Designing a minibinder against a Bacteroidota glycosyltransferase

A tryptophan on one of the target's helices is the landmark of this site, with arginines, leucines and a loop phenylalanine around it. The target is a glycosyltransferase from Bacteroidota, possibly just one domain of it, and the binder is a 66-residue miniprotein. Every structure and outcome here is computed, not measured in an experiment.

Target sequence: MILYFTYNDQPSGVYWSQVTDVVDHMQALDGQRIRLVALVSGRGYFATRRAIHAHAPSAWVLPMVPKMRFWRWNLVLLAWACCWSRPSGIIARGVFATWMAQRMRGLGLCRRVCFDGRGAYAAEWEEYRLIDDDALIAQCRPLEHGAIHHSDMRLAVSHALVDHWRERYGWKGEEYVVIPCALGTDHARTITQGLRTSSGAAVSDPAVRSEVVLVYSGSTAGWQSFELLKRLLVPLLEAQPRLRVLFLSKPDANNQALKTLFPGRVEVRWAKPADVAAILAGCDHGLMIREDTLTNRVASPTKFAEYLAAGLPVLISAHIGDFSTTVRANDLGLVWNEGTALPPLEPTGDARRARLRAYAADHLTKSAFDTAYRRILQALS

Starting binder: GPRFVLRLLMAIETDDVENLKILIFFIKYFKDRFKRKGILSDDLEKEYERFLREVERKYRRVKRKQ

Here is the predicted structure of the unmutated complex.
């Protein structure tokens, strides 16, 4: 048995597509039993447990020790889980979880540890001050060092993240795999079925449509990326009268300000997760615009695969993990450098949409990474 | 078992003054509890006492820096 261990993660669409779907996928590959162990906030515990059990009925959901100052004491809860399950290995999501898993190995409660690296943890905490505690922020870099150097195996969300491990942490090993944030299982199934049927639901024929719709899926709050997004969008909106922008999110100060600046040309629309794919399919280009920070240079945004799966070329900043290079190399959209002009944006035709959906099905599904998942499972056996 | 509890407490590995205070409390608590139950050997009691002295020295060192 292998444990997949999460600590202080919020159950959300990202958790479903990147944790529960991954556990199910790995378990299906070669029949290795994998149990999700989730330490969650005691606040709202029963609602959180119910939500996780809807996606992973066999998961062990435990209330974590309150207050981040005392986070190390959660290793007692993980030790309890290891005593009952007797795992051969633990896949630990993030630096705190990996620290605890390495202690389980040291206690003889498991044999192998895989660090699931989702970003540059110390850089993100320092850049965005994710917690108001300088002493705890200062612990993040030593913890990240230990997760990288002392694990038996590593999962990285990007090759850029592995390059960061080599450059900043001096890591020289080869015991890793790279698996970007791939599509959720249901989303991947829908696209594969659509490709097989050759569905001709062409609502975005360039010869018929006169407007060009750019979509930004997600909140514009935080990360300071809104000012960068304005520096892109304002000139485009001024130069192209037929250009429209859709913010697929709840209203916030940032997206409302832009709507006020371009009335009738900027829409803010909230949608249930089930409706998002259909709304995206009616757009022409997906926006992935982020400032140039270390956090973003190693990132694997889940929206990338979702835009391509909806048949949208991606207008992407130059330094977003591995995806900016991927867009350039595979003609999946446009790479934008701040301060450079873009060609006029055109409606996206059905042939291009089909090619982009096929790319997502072939390269951004969990099955596209089966060899990498098997390497993780073999390293933890 | 008393040996497993000692190993678990040793795995905490912290430099935080408040975590060290909690650790000192649990070392004393479990040592005394296991001794009263008659399941703490003389050798293992000495191991608990050695670890307690180590953590207490660390606590005093860290507290002086604050």

The binder meets the target through its first two helices and the loop joining them. Each candidate carries one edit and is compared with the template, meaning the best design up to that point.

1. Would D16W make the binder better? Result: probably not; it looks worse. In the binder's loop, D16 lies against the target's R69 and forms a salt bridge with it. Tryptophan still touches R69 and reaches the target's A135, L136 and Q139 as well, but the salt bridge goes, as does the contact between the binder's E18 and R69. The added surface apparently cannot make up for the lost charge pair.

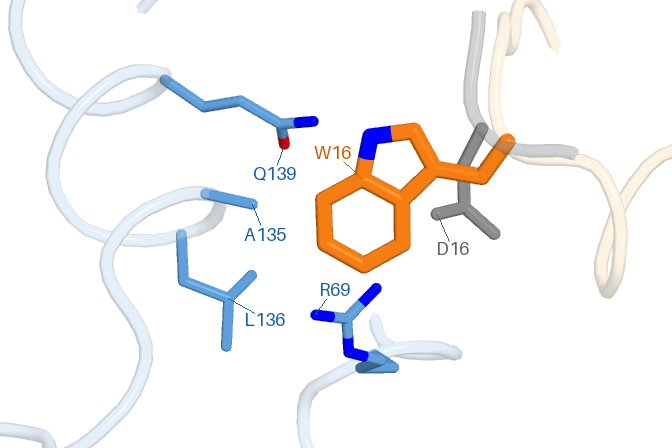
D16W beside the target's R69, A135, L136 and Q139, with the old side chain in gray, the new one in orange and target residues in blue. These views use one predicted model apiece and draw its polar contacts as dashes; some don't hold up in repeat predictions, and the text doesn't count them.

2. Compared with the template, does the F4Q candidate have better predicted binding? Result: no, it declines sharply. F4, early in the binder's first helix, rests on the target's L109. With glutamine there, the binder cannot be placed reliably, so there are no new contacts to read. A reasonable inference is that a polar amide makes a poor partner for this leucine.

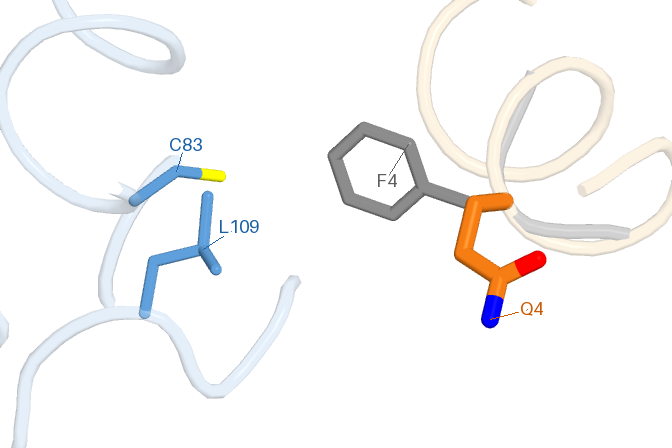
F4Q laid onto the template's pose, with the target's C83 and L109.

3. Gain, loss or no change from L9Y? Result: a large predicted loss. L9, on the first helix, lies against the target's landmark tryptophan, W73. This candidate also has no trustworthy pose. Tyrosine's larger, stiffer ring and its hydroxyl may not fit where leucine does, though no contacts are available to confirm that.

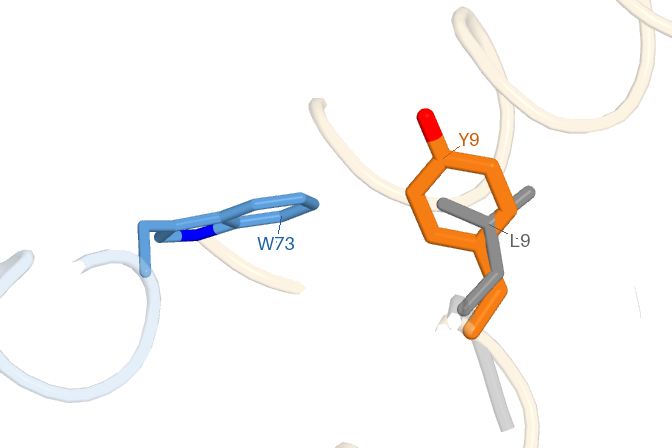
L9Y overlaid on the template's pose, next to the target's W73.

4. Is the E18A candidate predicted to improve on the template? Result: yes, an improvement. E18, near the start of the binder's second helix, touches the target's R69 and F70, and alanine touches the same residues, so the contacts alone do not explain the gain. The glutamate makes no salt bridge here; replacing it may remove an unpaired charge beside an aromatic ring, and alanine also suits a helix. E18A joins the template.

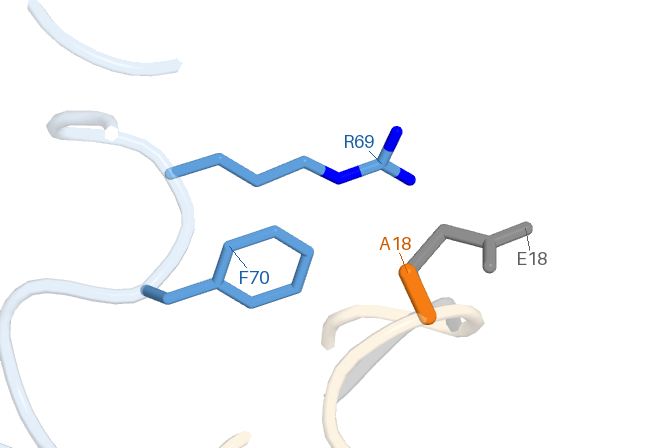
E18A with the target's R69 and F70.

5. Any predicted binding penalty from R7L? Result: yes, a heavy one. From the first helix, R7 hydrogen-bonds to the backbone of the target's G106 and L107 and also lies along L107. Leucine cannot make those bonds and only grazes L107. Carbonyl oxygens at the end of a helix often lack partners, and a long, positively charged donor probably suits this spot for that reason. The template keeps R7.

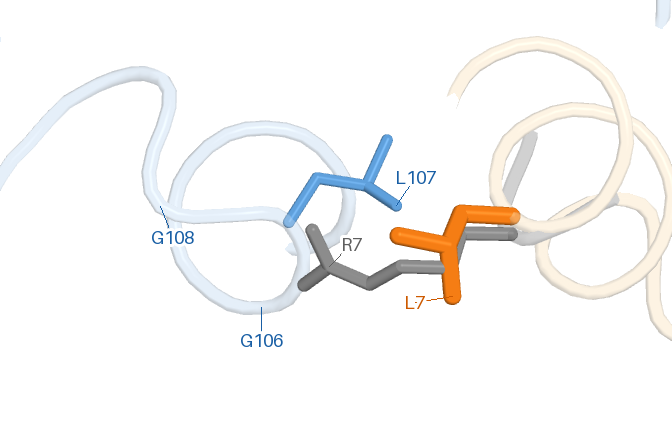
R7L near the target's G106, L107 and G108.

6. Would N19V make the binder better? Result: probably not; it looks far worse. N19, on the second helix, hydrogen-bonds to the target's R69 backbone and to W73 while resting against F70. Valine touches F70 and W73 but forms neither bond, and the binder's A18 loses contact with R69. Even among aromatic rings, this position seems to need a polar group.

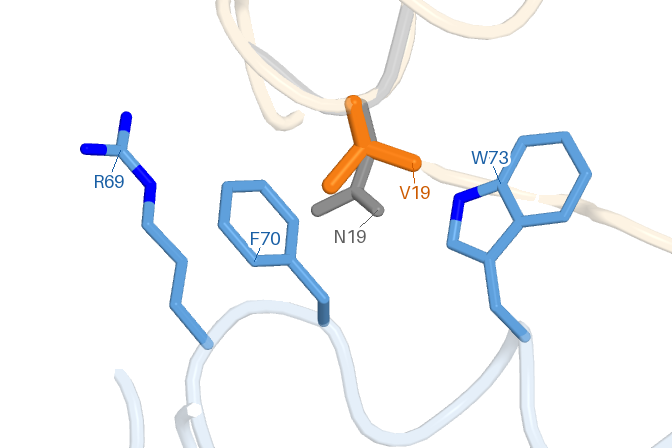
N19V among the target's R69, F70 and W73.

7. Against the template, does the N19E candidate show better predicted binding? Result: no, it falls steeply. Glutamate stays against the target's F70 and W73 and gains a salt bridge with R72, yet asparagine's hydrogen bonds are again missing. An amide can both donate and accept, whereas a carboxylate only accepts. Together with valine, this suggests that polarity alone is not enough and that asparagine's particular bonds are what count.

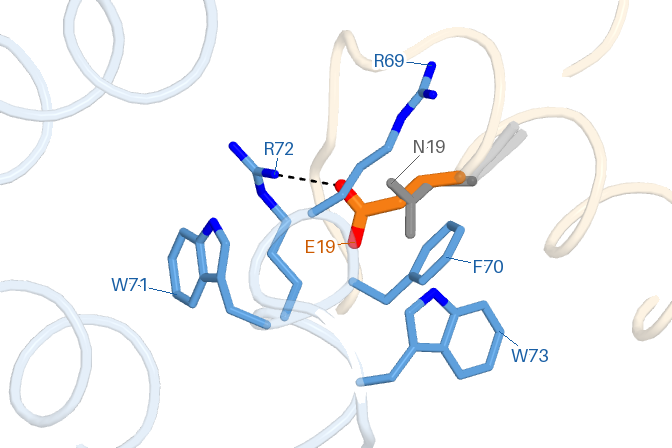
N19E with the target's stretch from R69 to W73.

8. Gain, loss or no change from A11K? Result: a large loss is predicted. A11, on the first helix, sits against the target's R103. The lysine candidate yields no dependable pose, so any explanation is tentative. A long side chain may crowd a space that suits a methyl group, and it would bring a positive charge close to the arginine.

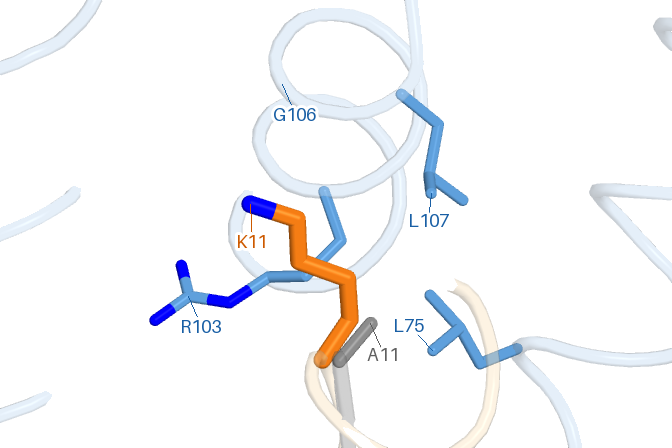
A11K superimposed on the template's pose, with the target's L75, R103, G106 and L107.

9. Is the T14V candidate expected to be an improvement on the template? Result: yes, a step forward. T14, in the binder's loop, leans on the target's R72, and valine does likewise. The edit keeps the branched shape and swaps a hydroxyl for a methyl, which may sit better along arginine's hydrocarbon stem. Elsewhere, the binder's L8 loses the target's L75 and its L9 loses W73, so the contacts offer no clear account of the gain. T14V is carried forward alongside E18A.

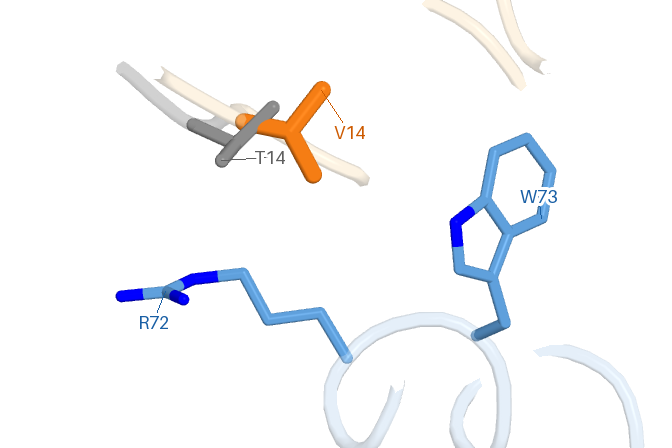
T14V beside the target's R72 and W73.

10. Any binding penalty expected from I22E? Result: yes, a penalty. I22, on the second helix, nestles against the target's F70 and W73. Glutamate reaches both, but it sets a charge against aromatic rings, probably at the cost of shedding its water. The binder's L8 regains the target's L75, while its R7 loses the hydrogen bond to G106, which may contribute too. The template keeps I22.

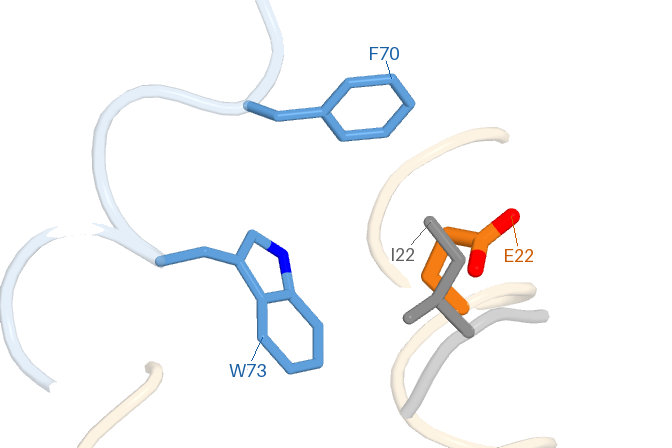
I22E against the target's F70 and W73.

11. Would I12L make the binder better? Result: probably, yes. I12, at the end of the first helix, contacts the target's W73 and L75. Leucine keeps both partners, and the binder's L8 comes back into contact with L75. Moving the branch away from the backbone may let this hydrophobic cluster settle more snugly, and leucine is generally more at home in a helix. I12L enters the template.

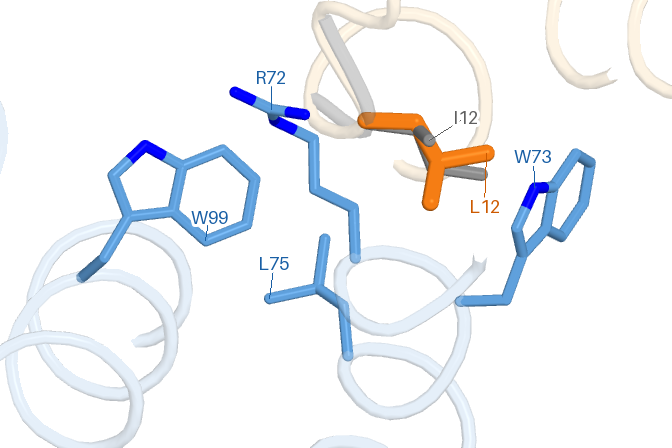
I12L among the target's R72, W73, L75 and W99.

12. Next to the template, does the F4L candidate have better predicted binding? Result: no, it is on a par. Where phenylalanine rests on the target's L109, leucine only brushes L109 and C83, while the binder's L8 picks up the target's A79. Set beside the glutamine result, this suggests that the position needs hydrophobic character more than it needs a ring. With nothing gained, F4 stays.

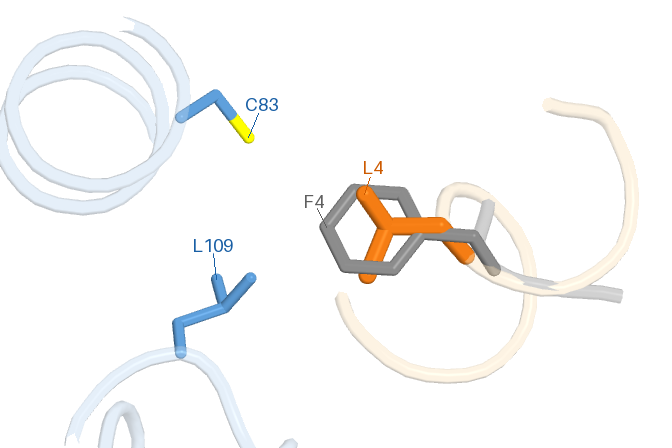
F4L near the target's C83 and L109.

13. Gain, loss or no change from D16Q? Result: a large predicted loss. The loop's D16 forms its salt bridge with the target's R69, whereas neutral glutamine makes only glancing contact with R69, A135 and Q139. Both replacements tried here give up the negative charge, and both fare worse, which points to the salt bridge. Tryptophan's broader packing may explain its milder setback, although it faces an earlier template.

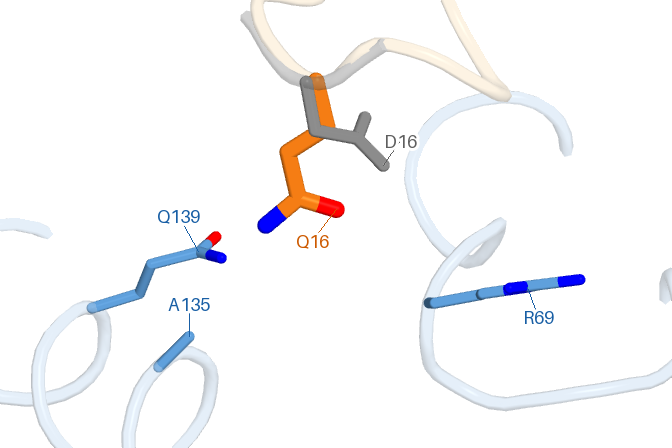
D16Q with the target's R69, A135 and Q139.

The best design overall combines E18A, T14V and I12L. It is predicted to be far better than the starting binder, and its interface is modelled with confidence.

Final binder: GPRFVLRLLMALEVDDVANLKILIFFIKYFKDRFKRKGILSDDLEKEYERFLREVERKYRRVKRKQ

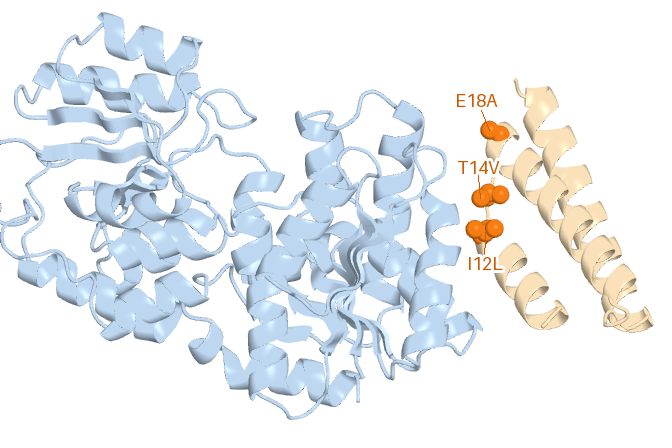
The whole final complex, with the target in pale blue, the binder in pale orange and the side chains that differ from the start as orange spheres.

What does this target want from a binder? The predictions favor hydrophobic cover for the target's F70, W73 and L75, supplied by the binder's L8, L12, I22, L23 and F26, with leucine preferred to isoleucine at position 12. Of these, L8, L23 and F26 are untested by edits. Nearby, they favor a small alanine at binder position 18, valine at 14 against the target's R72, and phenylalanine or leucine at 4 near the target's L109.

They also favor specific polar partners: the binder's R7 for the backbone of the target's G106 and L107, D16 for the target's R69, and N19 for the R69 backbone and W73. The binder's E13 pairs with the target's R103, though it too is untested. The changes to avoid are a polar side chain at binder position 4, a bulky tyrosine at 9, a long positive residue at 11, a negative charge at 22, and any trade of the polar bonds at 7, 16 or 19 for hydrophobic bulk or a loosely matched polar group.